# Side-chain changes in a minibinder against a Spirochaetia DUF1795 protein

A surface that mixes charged and nonpolar side chains poses a double problem: a binder has to cover the nonpolar groups while leaving nearby charges with water or a suitable partner. The site studied here, on a DUF1795 domain-containing protein from Spirochaetia, is such a surface, formed mainly by β-strands and loops. All structures and binding outcomes below came from computational prediction, not from measurement.

Target sequence, possibly a single domain of the protein: MKSFYYSLSSVLAVALALTLVGNCNKAPGTLVEREDHGFRAVFPGPVAERQQSVKTDSGEMNAVHFLHVRFEEQYELSINSLPDSLATKNQSDAVQSTTEHMIRRYRGAVESDRVIRSGGVEGRDITVRTGGGGLIRTKLFQKEGKLYIVTARVRGGEETEARAHRFVNSMELL

Starting binder sequence: DERQPVYVNYILFLSMIQGSGITDFEEVLKLFLKYYNKKTGKKYEIKDFSDKELEIFRFLKEENLQ

Modelled complex:
């Protein structure tokens, strides 16, 4: 049996940020351009892809994950196909629910939370500063019944934070 | 990089055990490697990972498992 049962809120647990544009030096990256998944993004290194099926109270939910990890840095883009009941009922509920979960989890550590747009799609852009010099930057979008979550979770100084912002800023819906 | 597939599966494994009560780092990693080896045919043991890589597993657990 390859599937576990989860509540929708448990599956949507995530983290994040906002950036100021700085164009000092573009590091080489790994372009991931996936028309079949409706996005492109530039990861700061090699990317692994995995799919996961999860049964929820509202039906089966599928997720696709794209990940790059290095010491104290996690870069992830996930695409979560919403159950049909949620996909047709309210197109923005998953973004709002995920945002509320993050704000509840991190409370006063949330540095910024703003509404954004990508390709005419409204989303959220959230920055969290965690203890110990941590930074979480996340963008959330809902498009065509899918919840897109692009997140960088990093610890380190200014250069590492810039890398996190570059990754999240590189994400485009196609 | 051979390690990225291991890390992505580890994060998904952490999601699978969310709420199980299993949170000890060494126990989680041993369970994961048993799961991953069975799934992939690999034969990883904890000793196959450098101290830096073990700290990566610890960081990922701290960030992704409650």
């Amino acid at each position: 049996m390859k599937s576990f049962y989860y509540s929708l809120s448990s599956v949507l647990a995530v983290a994040l940020a906002l950036t100021l544009v700085g164009n000092c030096n573009k590091a080489p990256g790994t372009l991931v351009e996936r028309e079949d998944h409706g996005f492109r993004a530039v990861f700061p290194g090699p990317v692994a892809e995995r799919q996961q099926s999860v049964k929820t109270d509202s039906g089966e939910m599928n997720a696709v994950h794209f990940l790059h990890v290095r010491f104290e840095e996690q870069y992830e883009l996930s695409i979560n196909s919403l159950p049909d009941s949620l996909a047709t009922k309210n197109q923005s509920d998953a973004v709002q629910s995920t945002t509320e979960h993050m704000i509840r989890r991190y409370r006063g550590a949330v540095e910024s939370d703003r509404v954004i747009r990508s390709g005419g799609v409204e989303g959220r852009d959230i920055t969290v500063r965690t203890g110990g010099g941590g930074l979480i930057r996340t963008k959330l979008f809902q498009k065509e019944g899918k919840l897109y979550i692009v997140t960088a979770r990093v610890r380190g100084g200014e250069e590492t934070e810039a890398r996190a912002h570059r990754f999240v800023n590189s994400m485009e819906l196609l | 990089d051979e390690r990225q597939p291991v890390y992505v599966n580890y994060i998904l494994f952490l999601s699978m055990i969310q709420g199980s009560g299993i949170t000890d780092f060494e126990e989680v990693l041993k369970l994961f490697l048993k799961y991953y080896n069975k799934k992939t045919g690999k034969k990883y043991e904890i000793k196959d990972f450098s101290d830096k890589e073990l700290e990566i597993f610890r960081f990922l657990k701290e960030e992704n498992l409650q």

The 66-residue binder met the target through helices 1 and 3. Each round changed the reference, meaning the best design up to that point, and was judged against it. Changed residues always belong to the binder.

## The target's Arg153 and Arg155, and the face of helix 1

In round 1, Glu63→Ile in helix 3 sent computed binding sharply down. Glu63 had formed salt bridges with the target's Arg153 and Arg155, and its backbone had hydrogen-bonded to Arg153. The variant could not be placed on the target with confidence. Isoleucine offers no charge to these arginines, which probably explains the loss.

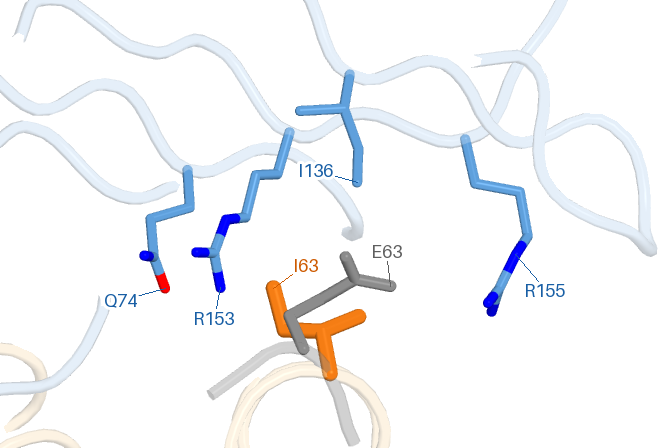
Glu63→Ile near the target's Arg153 and Arg155, with the old side chain in gray, the new one in orange and target residues in blue. Throughout, dashed lines are the polar contacts of just the one model drawn; some don't hold up in repeat predictions, and the text doesn't count them.

Round 2 tested Leu12→Tyr in helix 1, which was disfavored by the calculation. Leu12 had rested against the target's Arg50, Gln52 and His65, and no reliable pose emerged with tyrosine. A rigid ring may fit poorly where the smaller leucine lay among these polar side chains.

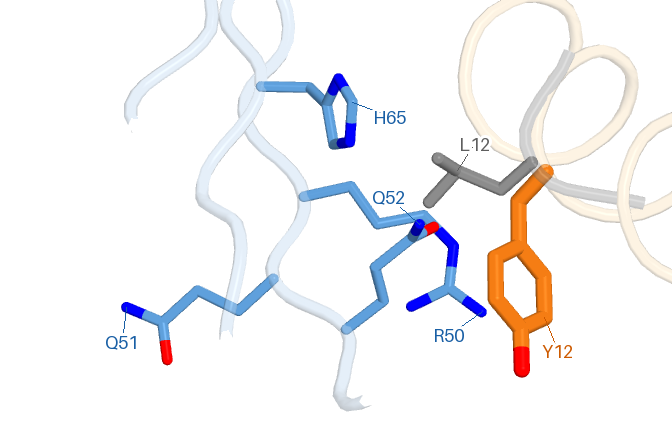
Leu12→Tyr beside the target's Arg50, Gln52 and His65.

Gln4→Arg, in round 3, left the design much less likely to bind, by the model. Near the start of helix 1, Gln4 had touched the target's Pro46, His68 and Val69 and hydrogen-bonded to the Val69 backbone. The variant's position was uncertain, but a longer, charged side chain plausibly could not reproduce that close fit.

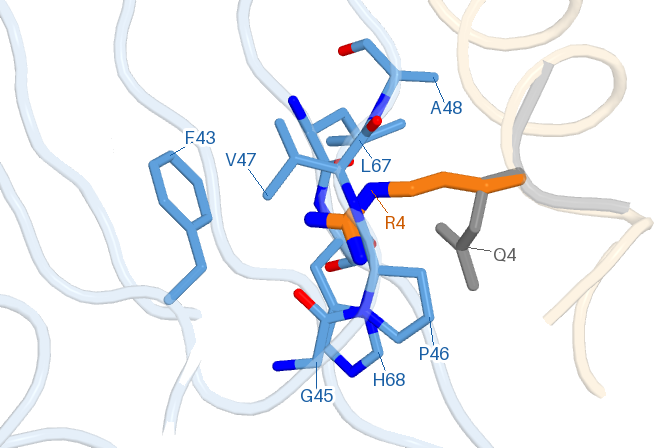
Gln4→Arg overlaid on the reference pose, near the target's Pro46, Leu67 and His68.

With Leu12→Phe in round 4, the design ranked far lower. Again, leucine's packing against the target's Arg50, Gln52 and His65 gave way to an unresolved complex. Since both aromatic residues lost ground, the ring seemed a likelier cause than tyrosine's hydroxyl. The contacts did not explain why phenylalanine fared worse.

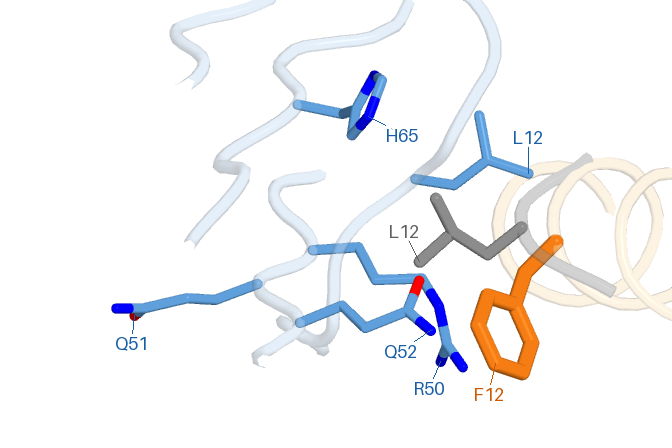
Leu12→Phe with the target's Arg50, Gln52 and His65.

## Around the target's Val69 and Arg155

Round 5 combined Phe59→Met/Leu60→Val, and the result was expected to be a much weaker binder. In helix 3, Phe59 had lain against the target's Glu72, Glu73 and Arg155, and Leu60 against Val69 and Gln74. No dependable pose was found. Both replacements were nonpolar, suggesting that shape and reach mattered, although their effects could not be separated.

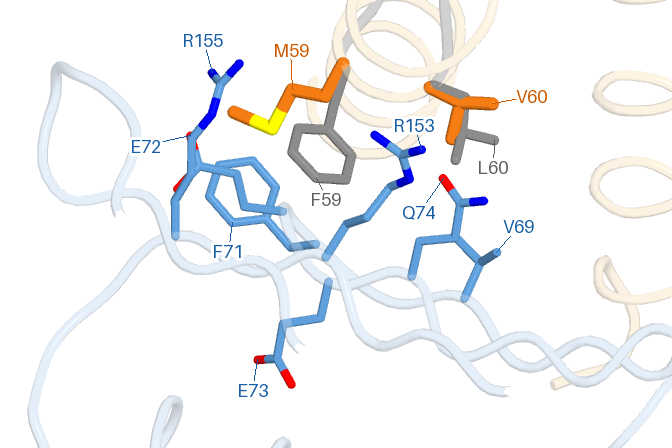
Phe59→Met/Leu60→Val overlaid on the reference pose, with the target's Val69, Glu72, Glu73, Gln74 and Arg155.

The calculation strongly disfavored Gln4→Glu in round 6, and could not settle on a pose. Glutamate is about the size of glutamine but lacks its amide NH₂, a possible hydrogen-bond donor to the target's Val69 backbone. With either charge disfavored, this position appeared to suit a neutral amide.

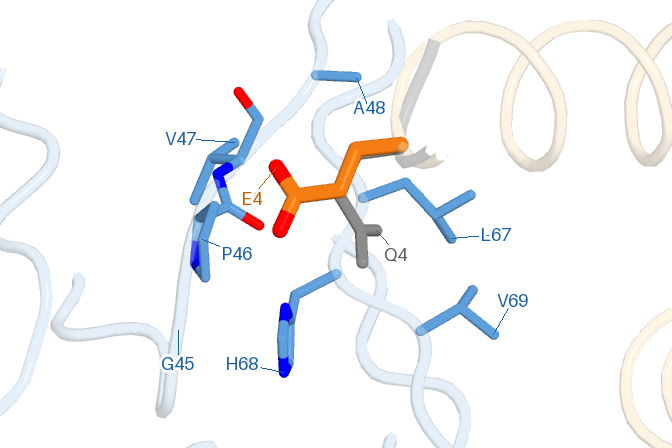
Gln4→Glu superimposed on the reference pose, beside the target's Pro46, His68 and Val69.

In round 7, Tyr7→Gln/Glu62→Gly brought a large drop in computed binding. Tyr7 in helix 1 had covered the target's Val69, and Glu62 in helix 3 had formed a salt bridge with Arg155. The variant had no trustworthy placement. Losing the ring, losing the charge or loosening the helix with glycine could each have contributed.

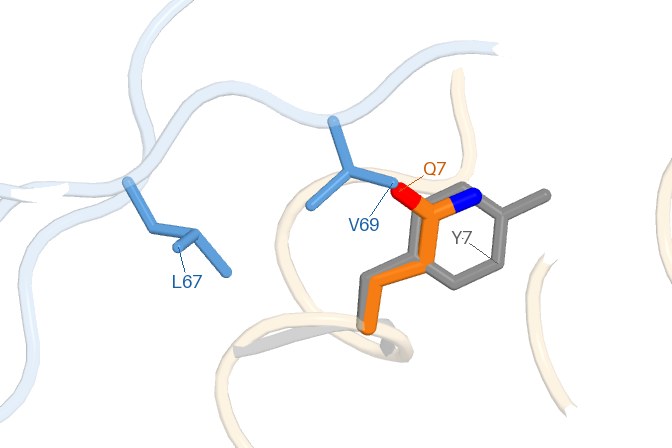
Tyr7→Gln overlaid on the reference pose, next to the target's Leu67 and Val69.

Round 8 introduced Glu62→Asp, which ranked about level with the reference. The shorter aspartate only grazed the target's Arg155, and the binder's Gln4 stopped packing against Val69. The direct salt bridge from position 62 thus appeared dispensable, at least when a negative charge remained nearby. The starting design stayed the reference.

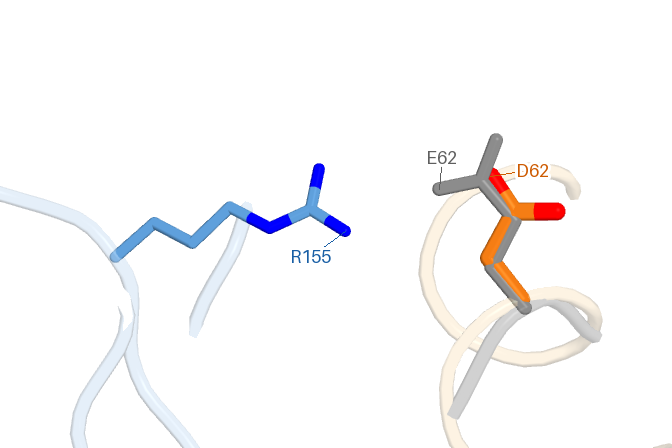
Glu62→Asp next to the target's Arg155.

## The target's Arg50 and the face of helix 3

Pro5→Asp, in round 9, sent computed binding sharply up. Pro5 in helix 1 had only brushed the target's Ala48 and Arg50, whereas aspartate formed a salt bridge with Arg50. Elsewhere, the binder's Gln66 gained a hydrogen bond to the target's His101, and its Ile56 lost contact with Arg70. The new charge pair was the likeliest source of the gain, and this variant became the reference.

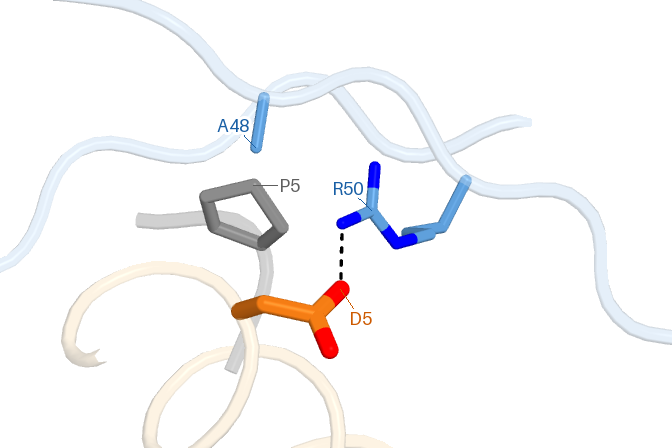
Pro5→Asp near the target's Ala48 and Arg50.

After Phe59→Arg in round 10, the design was far less likely to bind, by the model. Phenylalanine had packed against the target's Glu72, Glu73 and Arg155, and the arginine variant could not be positioned reliably. Nearby glutamates were evidently not enough to make a positive charge suitable. The flat ring may have supplied packing that arginine could not, and Arg155 may have repelled the new charge.

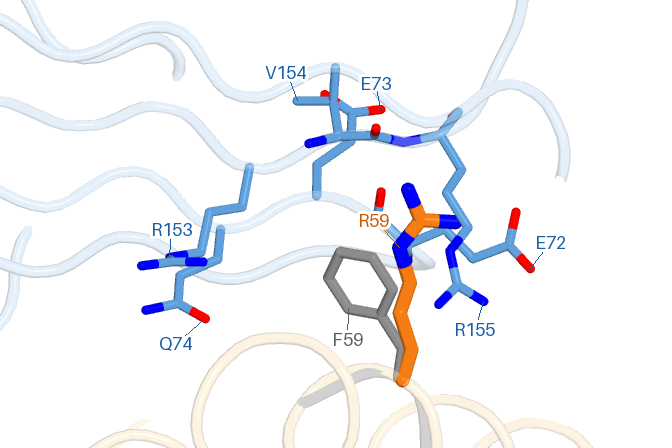
Phe59→Arg overlaid on the reference pose, among the target's Glu72, Glu73 and Arg155.

Round 11 tested Glu62→Tyr, which ranked far lower. Tyrosine made only marginal contact with the target's Arg155, replacing the salt bridge, and the binder's neighboring Glu63 also lost its salt bridge to that arginine. Aspartate had been tolerated with similarly little contact, so the cost probably came from the missing charge or from the ring disturbing Glu63.

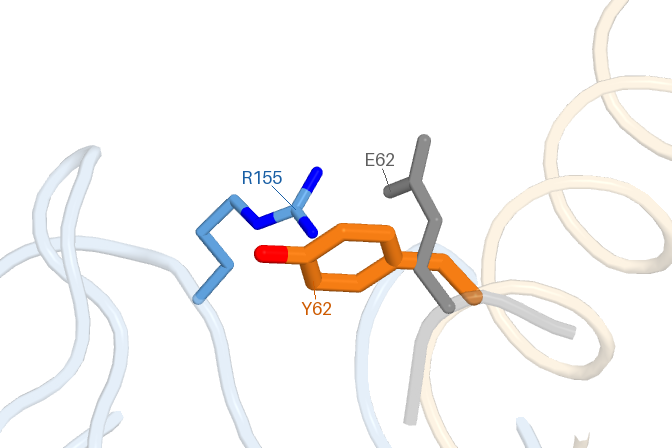
Glu62→Tyr beside the target's Arg155.

Ile56→Ser/Leu60→Asn was strongly disfavored by the calculation in round 12. Ile56 had packed against the target's Phe71, and Leu60 against Val69 and Gln74. The polar replacements yielded no credible pose. They probably stripped helix 3 of nonpolar surface needed over Phe71 and Val69, but neither change was tested alone.

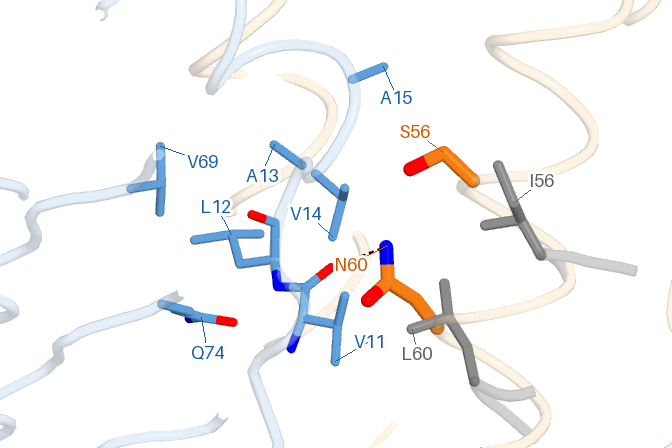
Ile56→Ser/Leu60→Asn, drawn with target residues including Val69 and Gln74.

## Along helix 1 and beyond

In round 13, Tyr7→Phe gave what was expected to be a weaker binder. The ring still lay against the target's Val69, but the binder's Val8 lost its packing on Arg50 and its Gln66 lost the hydrogen bond to His101. The hydroxyl seemed to matter, although no contact of its own explained why.

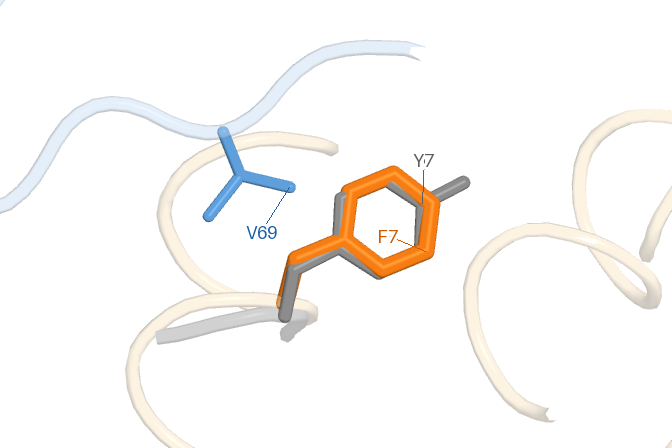
Tyr7→Phe against the target's Val69.

Round 14 paired Ser15→Arg/Glu55→Lys, and computed binding went up. Ser15 in helix 1 had scarcely reached the target's Gln52, while the longer arginine formed a salt bridge with Glu76. In helix 3, Lys55 packed against the target's Phe71, which glutamate had only skimmed. The binder's Gln66 also switched its hydrogen bond from His101 to Arg105. Either change could have produced the gain, and both were carried into the new reference alongside Asp5.

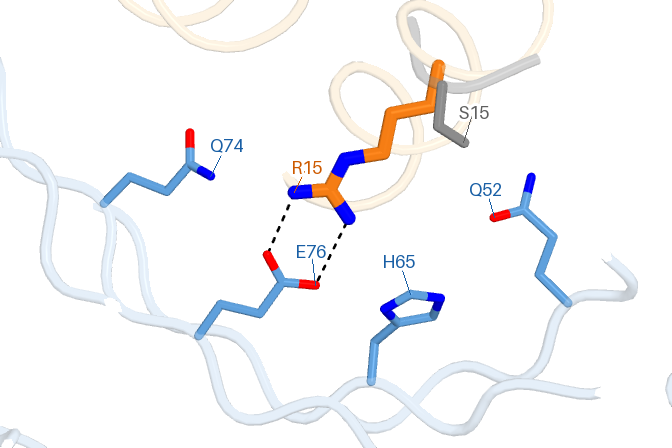
Ser15→Arg with the target's Gln52, His65, Gln74 and Glu76.

Lys39→Arg, in round 15, left computed binding essentially unchanged. Neither side chain at this helix 2 position made persistent contact with the target, so exchanging one positive residue for another presumably mattered little. The change was not kept.

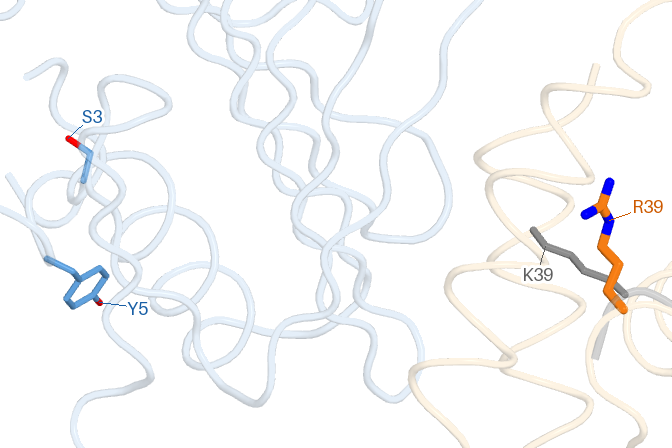
Lys39→Arg, shown with the target's Ser3 and Tyr5.

With Asn9→Asp in round 16, the design ranked higher. In the reference, Asn9 in helix 1 had been only loosely in touch with the target's Arg50. Aspartate formed a salt bridge with it, joining the binder's Asp5 one helical turn away. Because the two side chains are nearly the same size, the added charge was the probable cause. The change was retained.

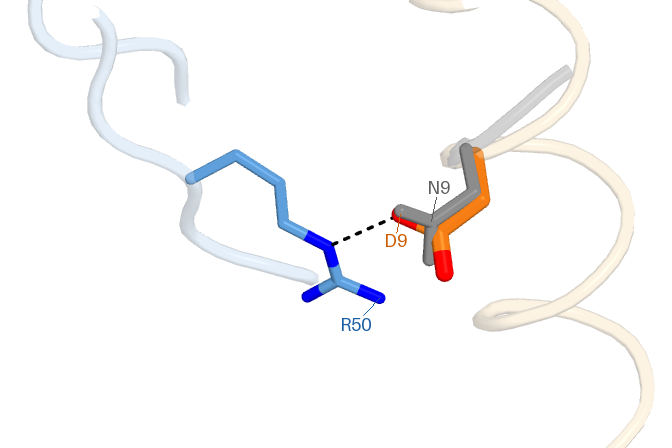
Asn9→Asp beside the target's Arg50.

## The interface as a whole

The best design carried Pro5→Asp/Asn9→Asp/Ser15→Arg/Glu55→Lys. It was expected to be a much stronger binder than the starting design, and its interface was predicted with confidence.

Final binder sequence: DERQDVYVDYILFLRMIQGSGITDFEEVLKLFLKYYNKKTGKKYEIKDFSDKELKIFRFLKEENLQ

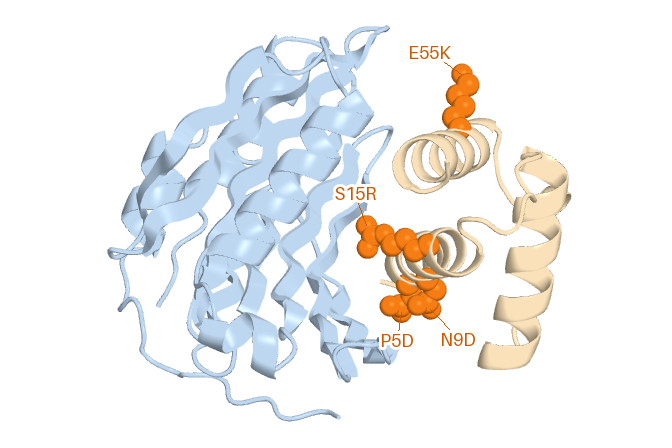
The final complex, with the target in pale blue, the binder in pale orange and the side chains that differ from the start as orange spheres.

The predictions favored acidic binder residues opposite the target's arginines: Asp5 and Asp9 at Arg50, Glu63 at Arg153 and Arg155, and either glutamate or aspartate at position 62. As a pair, Arg15 facing the target's Glu76 and Lys55 against its Phe71 were also favored. Every retained change turned a marginal contact into a salt bridge or closer packing.

The established contacts were best preserved. The calculation preferred a neutral Gln4 at the target's Val69 backbone, Tyr7 over Val69, an aliphatic Leu12 by Arg50 and His65, and an aromatic Phe59 against Glu72, Glu73 and Arg155. Large nonpolar side chains at 56 and 60 were supported only by paired changes, and Val8, Ile11, Lys52 and Asn64 contacted the target but were never varied. By the model, a binder should avoid a charge at position 4, a ring at 12, arginine at 59, tyrosine at 62, small polar residues at 56 and 60 together, and a nonpolar replacement for the acid at 63.